Biochemist: Our target is a GST C-terminal domain-containing protein from Alphaproteobacteria, and the binder is a 93-residue minibinder.

The target sequence is: MNNGVYRAGFATTQQAYEDAFDQLFDALDTLEARLGRSRYLLGDRVTEADWRLFTTLVRFDAVYHGHFKTNLHRIEDYPNLSNYVRDLYQVAGVAETVSLWHIKQHYYVSQRTINPTQIVPKGGEPDFARAHDRDHVTLRAAG

The starting binder is: MKKKLKKRLESFLKEIESKMEEIKNSEDEEELFEAADILEDKFLRIVFGKYKGLISKEMKNKVFKLVNTYSRGSYGYFPPLYKLAKEILEKLQ

This is the structural model for those sequences.
């Protein structure tokens, strides 16, 4: 679920933040394992479920990790999730719809409750265009 | 299937209108983020679900631009969402 990141980011107590943080990374660990056995969330074809997850993953390292303090791991630290994001990014027409610069501006400049100085971090930008390994992943290899 | 898609989009537009009225003066970023998340999920189900064959590549690309780039914690997300959903409906006429 996408609401784990904003629950962590907008939490006003330490306990609420830590609960959301733990649930988020438990979910990411589960997704990481699933994507080791399946190219996409529901099988060997892209569905709307993949595009829903992509919207969160594409922002994660550049924004959510720092801005919402969801900093246990970057998506780039997950072998399957990081390759999965690159696979989806490289679907025809998708790359031109993603601007890490605009994404960072939209969050860091506009959300002054979390980021009152409006300073935009210089790093946290993965290279989604680099090669991925997803072509060989299948739902279930025989034996 | 075209008639069902038109009806779904008309209902979705009313839902966007209702949500925009509810939050028009909100500066609660969590409330805005949650509203955007709910509407975005529904929009992606419409555009990339069972009706995907009725929606042009051009329109799908515009949907990707919206959902991949705009801040979900800003009111500024909602007028473009409404406009795009309406544009898809109009192209089905």
């Amino acid at each position: 679920m996408n609401n784990g990141v904003y629950r962590a980011g907008f939490a006003t107590t330490q306990q609420a933040y830590e609960d959301a943080f733990d649930q988020l990374f438990d979910a990411l660990d589960t997704l990481e394992a699933r994507l080791g056995r399946s190219r996409y969330l529901l099988g060997d074809r892209v569905t709307e479920a993949d595009w829903r997850l992509f919207t969160t993953l594409v922002r994660f390292d550049a924004v959510y990790h720092g801005h919402f303090k969801t900093n246990l791991h970057r998506i780039e630290d997950y072998p399957n999730l990081s390759n999965y994001v690159r696979d989806l990014y490289q679907v025809a027409g998708v790359a031109e719809t993603v601007s890490l610069w605009h994404i960072k501006q939209h969050y860091y400049v506009s959300q002054r409750t979390i980021n009152p100085t409006q300073i935009v971090p210089k790093g946290g930008e993965p290279d989604f265009a680099r090669a991925h390994d997803r072509d060989h992943v299948t739902l279930r290899a025989a034996g | 299937m075209k008639k069902k898609l038109k009806k779904r989009l008309e209902s979705f537009l009313k839902e966007i209108e209702s949500k925009m009225e509810e939050i028009k003066n909100s500066e609660d970023e969590e409330e805005l983020f949650e509203a955007a998340d709910i509407l975005e999920d529904k929009f992606l189900r419409i555009v990339f679900g069972k009706y995907k064959g009725l929606i042009s590549k051009e329109m799908k690309n515009k949907v990707f631009k919206l959902v991949n780039t705009y801040s979900r914690g800003s009111y500024g997300y909602f007028p473009p969402l409404y406009k795009l959903a309406k544009e898809i409906l109009e192209k089905l006429q």

What does the site look like?

Structural biologist: It is mostly helical. The binder's second helix lies against target Tyr6, Phe10, Trp51 and Arg52, its third helix crosses target Thr55 and Thr97, and the following loop reaches target His106 and Gln111. All structures and binding outcomes here are computed predictions, not measurements.

Biochemist: With the starting binder as the parent sequence, what does Phe64Glu + Lys65Arg do?

Structural biologist: Predicted binding is greatly reduced. In the parent's third helix, Phe64 rests against target Trp51, Val94 and Thr97, and Lys65 also meets Thr97. The variant cannot be placed reliably on the target. Burying a carboxylate in that largely nonpolar patch is a plausible cause, though the swaps are not separated.

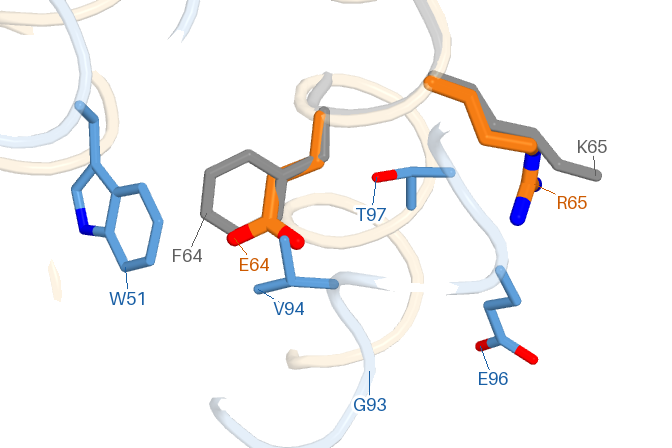
Phe64Glu + Lys65Arg overlaid on the parent's pose near target Trp51, Val94 and Thr97, with old side chains gray, new ones orange and target residues blue. In every panel, a dashed line is a polar contact in that particular model; the text goes by what most predictions agree on, which may be fewer bonds.

Biochemist: What about Phe33Leu + Asn68Asp?

Structural biologist: The pair is predicted to be severely damaging. Binder Phe33 normally contacts target Tyr6 and Phe68, while binder Asn68 sits against target Phe54 and Val98 and hydrogen-bonds to Thr97. No dependable complex emerges. Aspartate may put a charge where a neutral amide fits, but losing the aromatic ring could also matter.

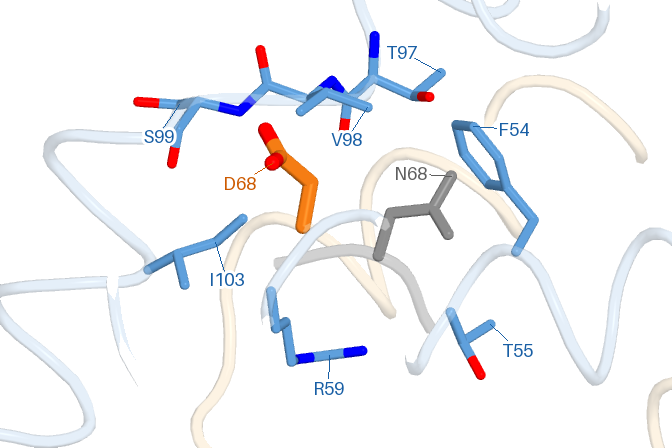
Asn68Asp overlaid on the parent's pose, among target Phe54, Thr97 and Val98.

Biochemist: How does Arg45Gln + Thr69Asn fare?

Structural biologist: Predicted binding is greatly improved. Arg45, in the second helix, holds a positive charge near target Arg52; neutral glutamine only grazes target Glu48, presumably relieving repulsion. Asn69 keeps threonine's hydrogen bond to the target's Thr97 backbone, adds one to the Ser99 backbone, and leans on Ile103 instead of His102. Either swap could drive the gain, and this variant becomes the parent sequence.

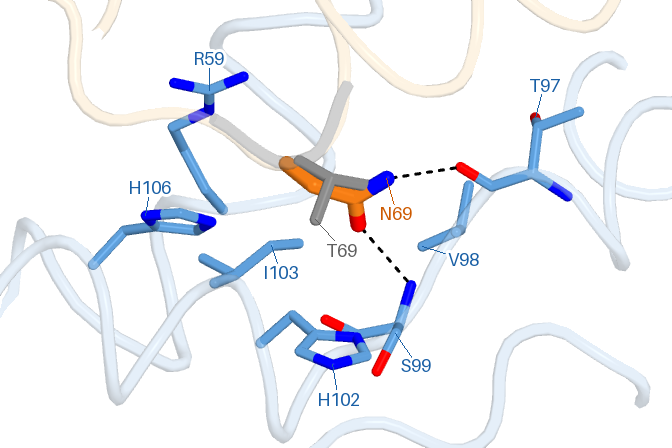
Thr69Asn beside target Thr97, Ser99, His102 and Ile103.

Biochemist: And Phe64Tyr + Ser71Phe?

Structural biologist: That is expected to reduce affinity sharply. Tyr64 keeps the ring's contacts and adds a hydrogen bond to target Trp51. In the loop, Phe71 spreads over more of the target but gives up serine's hydrogen bond to Gln111. Elsewhere, binder Phe33 loses target Asn2 and Asn3, and binder Gly73 loses its backbone bond to target Tyr6. The added bulk may shift the binder.

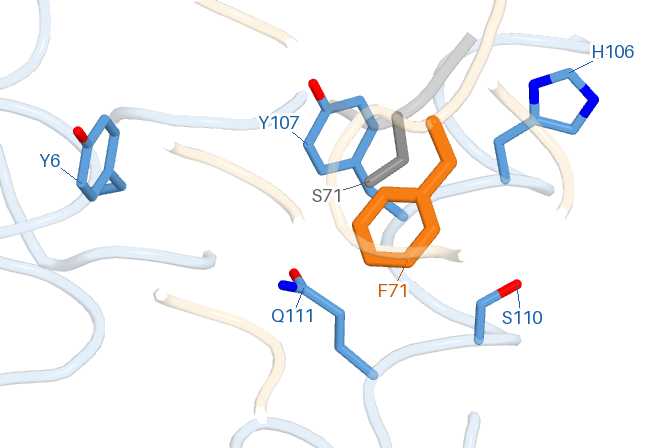
Ser71Phe near target His106, Tyr107, Ser110 and Gln111.

Biochemist: What happens with Glu34Leu + Phe64Leu?

Structural biologist: Predicted binding is essentially unchanged, so the parent sequence stays. Glu34 has no stable partner, and leucine there merely brushes target Tyr6. Leu64 retains target Trp51 and Thr97 while losing Val94, suggesting that a smaller hydrophobic side chain can serve here.

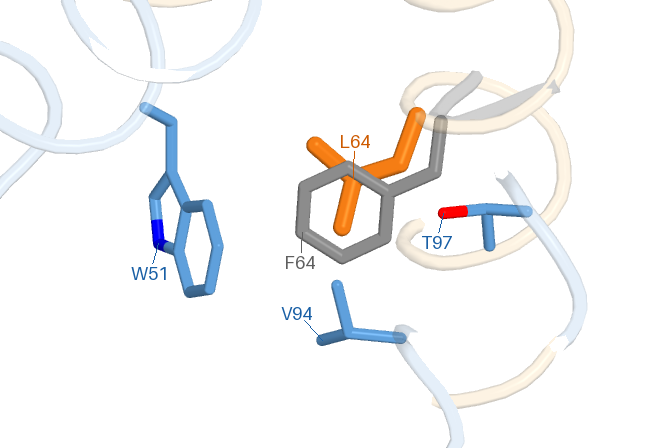
Phe64Leu against target Trp51, Val94 and Thr97.

Biochemist: How about Glu30Ile + Phe48Tyr?

Structural biologist: The pair is predicted to be tolerated, with no clear gain, and is not kept. Position 30 exchanges a glancing contact with target Arg7 for packing against Phe10. Binder Tyr48 lies against target Glu48 and Trp51 just as phenylalanine does, so there seems to be room for its hydroxyl.

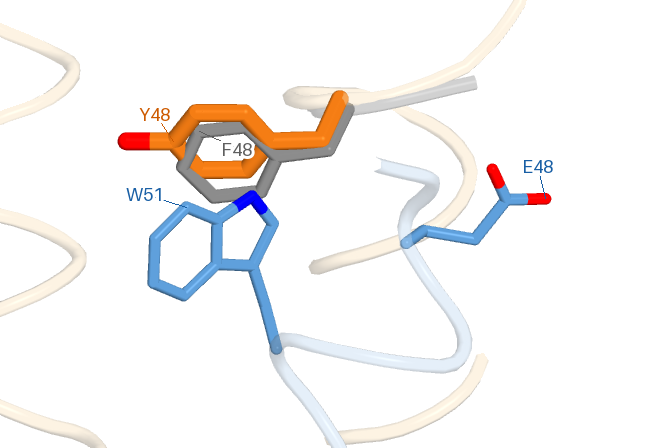
Phe48Tyr beside target Glu48 and Trp51.

Biochemist: What comes of Gln45Tyr + Gly49Ala + Phe64Pro?

Structural biologist: It is predicted to impair binding severely. Binder Gln45 and Gly49 only skim target Glu48, whereas Phe64 covers the patch at target Trp51. The variant has no trustworthy docked arrangement. I suspect proline, which removes the aromatic ring and tends to break helices, but three swaps arrive together.

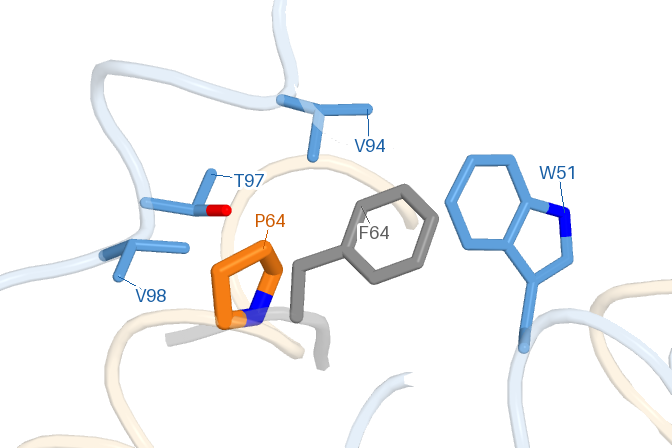
Phe64Pro overlaid on the parent's pose, near target Trp51, Val94 and Thr97.

Biochemist: And Phe33Asn + Asn69Leu?

Structural biologist: Predicted binding is reduced. Asn33 stays against target Tyr6 and replaces packing on Asn2 and Asn3 with hydrogen bonds. Leu69 touches target Ser99 and Ile103, but its side chain cannot hydrogen-bond to the Thr97 and Ser99 backbone. Losing those bonds, or Phe33's aromatic surface, probably accounts for the decline.

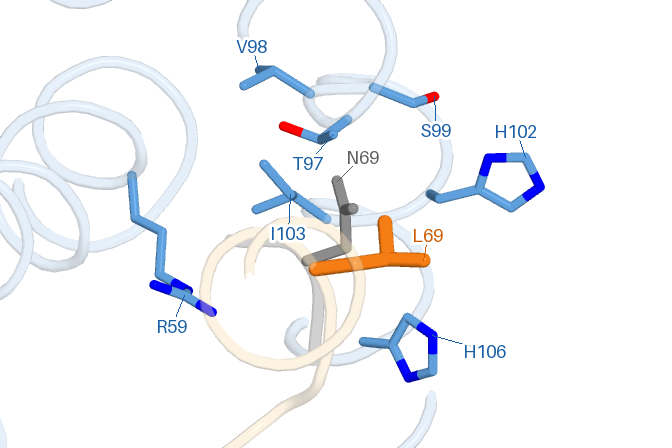
Asn69Leu near target Thr97, Ser99 and Ile103.

Biochemist: Where does Asp37Gln + Phe48Tyr + Gly49Ala land?

Structural biologist: This variant is expected to reduce affinity greatly. Gln37 still hydrogen-bonds to target Asn2 but lacks aspartate's salt bridge and backbone bond to Arg52. Tyr48 gains a hydrogen bond to target Trp51, and Ala49 loses glycine's faint contact with target Glu48. Since Phe48Tyr appears in a tolerated variant, suspicion falls on the lost charge or the loop glycine's lost flexibility.

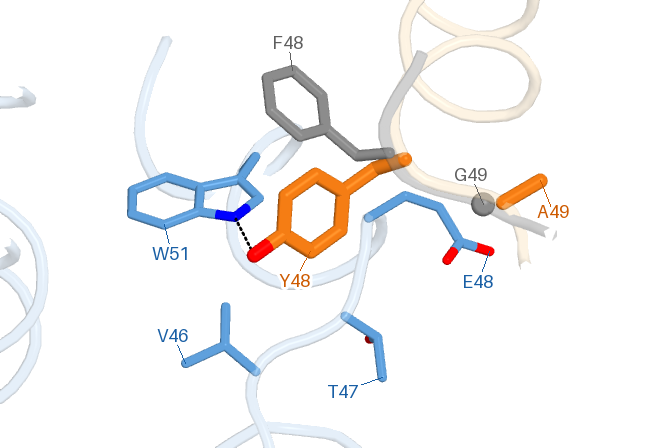
Phe48Tyr + Gly49Ala beside target Val46, Thr47, Glu48 and Trp51.

Biochemist: What does Asp41Glu + Tyr70Arg do?

Structural biologist: It leaves predicted binding about unchanged, and the parent sequence stands. Either acid at 41 forms a salt bridge with target Arg52. Arg70, like tyrosine, rests on target His106 and makes a backbone hydrogen bond with Arg59, which may explain why the side chain matters little.

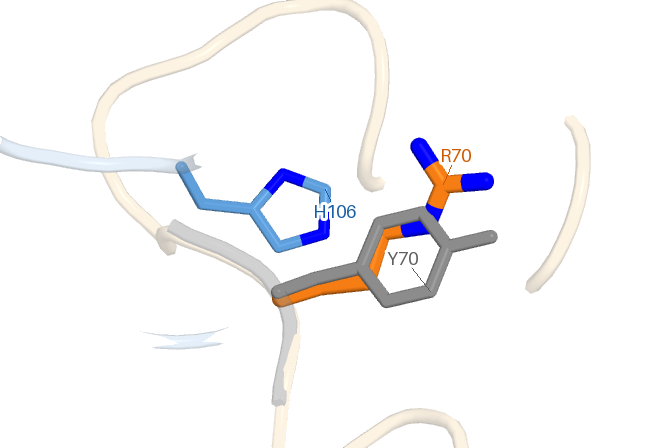
Tyr70Arg next to target His106.

Biochemist: How does Glu29Ala + Phe48Gln + Phe64Leu compare?

Structural biologist: The combination is predicted to be highly damaging. Ala29 keeps target Phe10 but loses the hydrogen bond to Thr113. Gln48 still meets target Glu48 and Trp51, though with a polar amide, and Leu64 now reaches only Thr97. Leucine at 64 is tolerated earlier, so the cost may come from stripping both rings away from target Trp51, or from losing Glu29's bond.

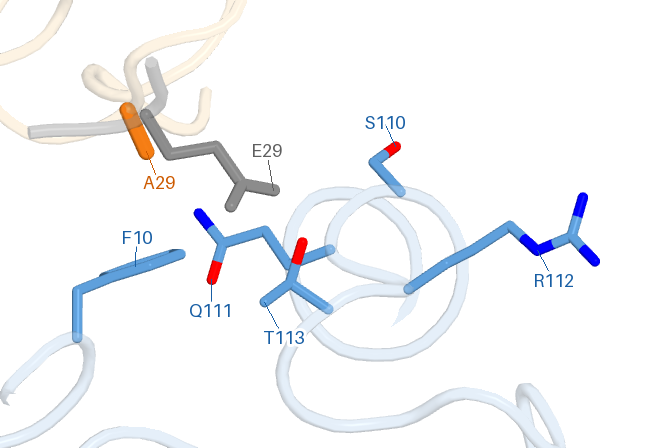
Glu29Ala near target Phe10, Gln111 and Thr113.

Biochemist: And Glu30Arg + Phe64Trp?

Structural biologist: Here predicted binding is sharply reduced. Arg30 loses glutamate's light contact with target Arg7, perhaps through repulsion. Trp64 keeps target Trp51 and Thr97 but not Val94, while binder Asp37 loses its links to target Asn2 and Arg52. The larger ring may nudge the helices out of position.

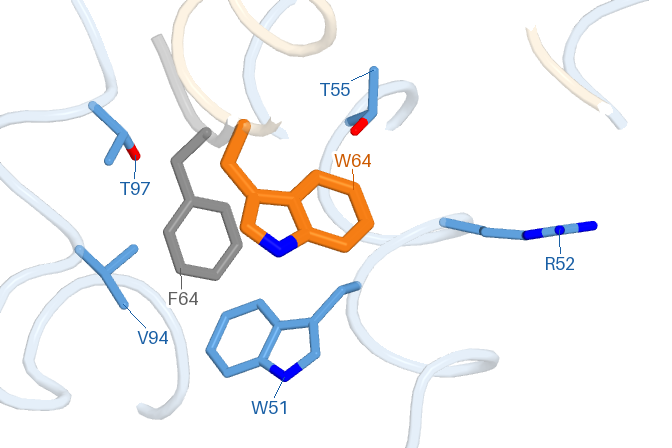
Phe64Trp among target Trp51, Arg52, Val94 and Thr97.

Biochemist: What about Glu30Tyr + Asp41Glu?

Structural biologist: The pair is expected to enhance affinity. Where glutamate hardly reaches target Arg7, Tyr30 lies against Tyr6, Arg7 and Phe10 and hydrogen-bonds to Asn3. Glu41 stays against target Arg52, without the salt bridge. Because Asp41Glu also occurs in a neutral variant, the new aromatic packing is the likelier contributor, though it is not isolated. Both swaps enter the parent sequence.

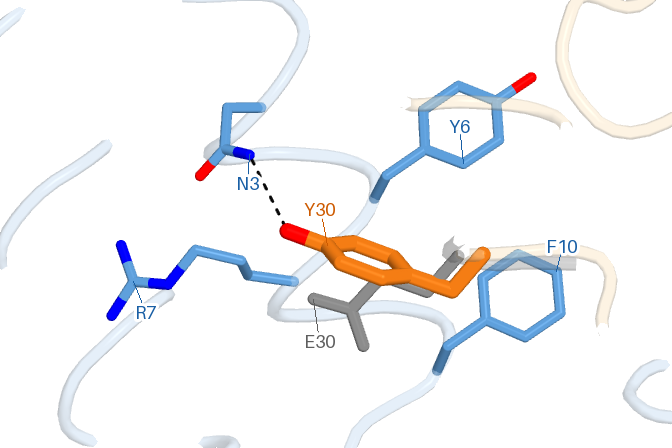
Glu30Tyr beside target Asn3, Tyr6, Arg7 and Phe10.

Biochemist: What follows from Asp37Glu + Asn69Asp?

Structural biologist: They are predicted to impair binding heavily. Glu37 preserves the salt bridge to target Arg52 but drops the bond to Asn2. Asp69 keeps a bond to target Ser99 and gains a backbone bond with His106, yet loses Thr97 and Ile103. Unlike asparagine, a carboxylate cannot donate a hydrogen bond to a backbone carbonyl, which may matter here. Binder Glu29 also loses its bond to target Thr113, and binder Tyr30 leaves target Phe10.

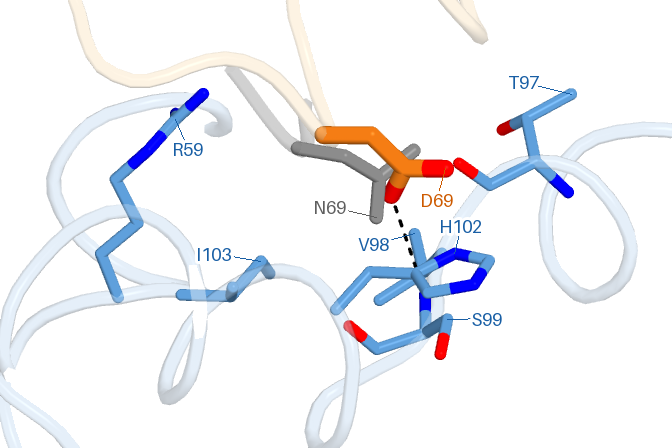
Asn69Asp near target Thr97, Ser99 and Ile103.

Biochemist: How does Asn61Leu + Ser71Asp + Arg72Leu fare?

Structural biologist: This set is predicted to be advantageous. Leu61 adds target Gly93 to the existing Thr97 contact. Asp71 preserves serine's contacts with target His106, Tyr107 and Gln111 and adds a hydrogen bond to Tyr6. Leu72 makes only light contacts and forfeits arginine's bonds to target Thr55 and Tyr64, but removes a positive charge beside target Arg59. Better charge matching may explain the gain. All three join the parent sequence.

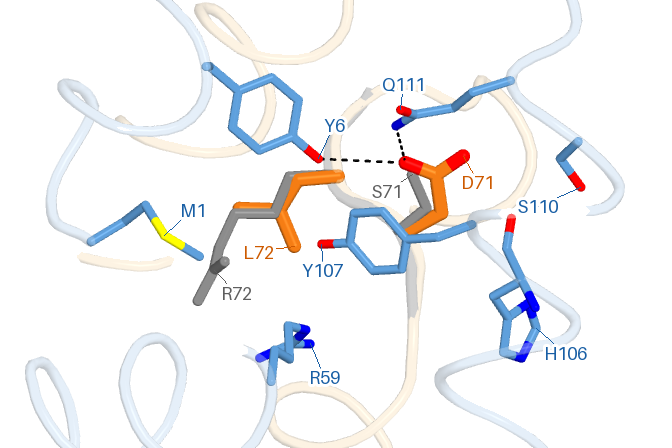
Ser71Asp + Arg72Leu among target Tyr6, Arg59, His106, Tyr107 and Gln111.

Biochemist: And Phe64Leu + Tyr70Ala?

Structural biologist: Predicted binding is roughly unchanged, so neither is kept. Leu64 again holds target Trp51 and Thr97 without Val94. Ala70 loses target His106 but retains the backbone bond with Arg59. Binder Asp71 also loses its bond to target Tyr6; the contacts alone do not explain why these losses cost so little.

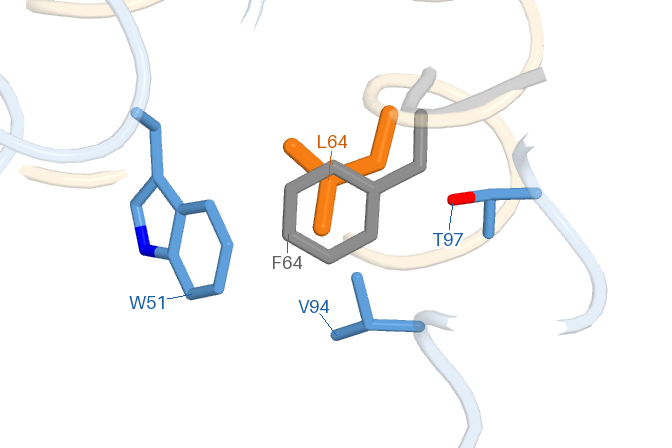
Phe64Leu near target Trp51, Val94 and Thr97.

Biochemist: Which design comes out best overall?

Structural biologist: The one carrying Glu30Tyr + Asp41Glu + Arg45Gln + Asn61Leu + Thr69Asn + Ser71Asp + Arg72Leu. Its predicted binding is greatly improved over the start, and its interface is modelled with confidence.

Its sequence is: MKKKLKKRLESFLKEIESKMEEIKNSEDEYELFEAADILEEKFLQIVFGKYKGLISKEMKLKVFKLVNNYDLGSYGYFPPLYKLAKEILEKLQ

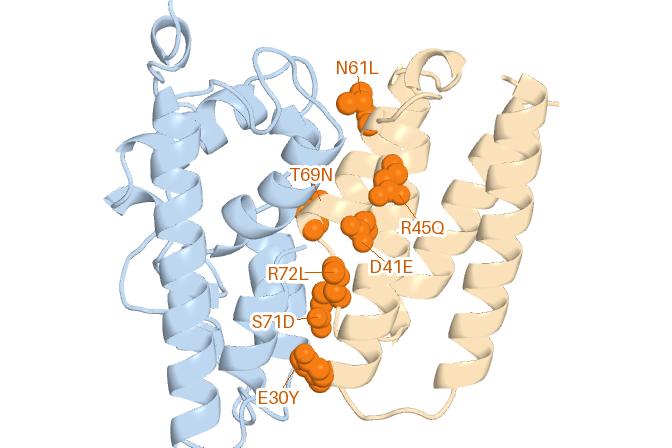
The whole final complex, with the target pale blue, the binder pale orange and side chains that differ from the start as orange spheres.

Biochemist: So what does this target want from a binder?

Structural biologist: The swaps come in groups, so individual preferences are inferences. The predictions favor hydrophobic cover for two patches. Around target Trp51, that means an aromatic ring at binder position 48 and phenylalanine or leucine at 64. Around target Tyr6 and Phe10, it means binder Tyr30 and Phe33, with Glu29 bonding to target Thr113.

They also favor acidic or neutral neighbors for the target's arginines: binder Asp37, Glu40, an acid at 41 and Gln45 around Arg52, and an uncharged residue at 72 near Arg59. Neutral amides at binder 68 and 69 suit the target's Thr97 to Ser99 stretch, and a small hydrogen-bonding residue at 71 suits target Gln111. Binder positions 34 and 70 look permissive.

The predictions argue against positive charge facing those arginines, acids at 68 or 69, a bulky ring at 71, and glutamate, proline or rings larger than phenylalanine at 64.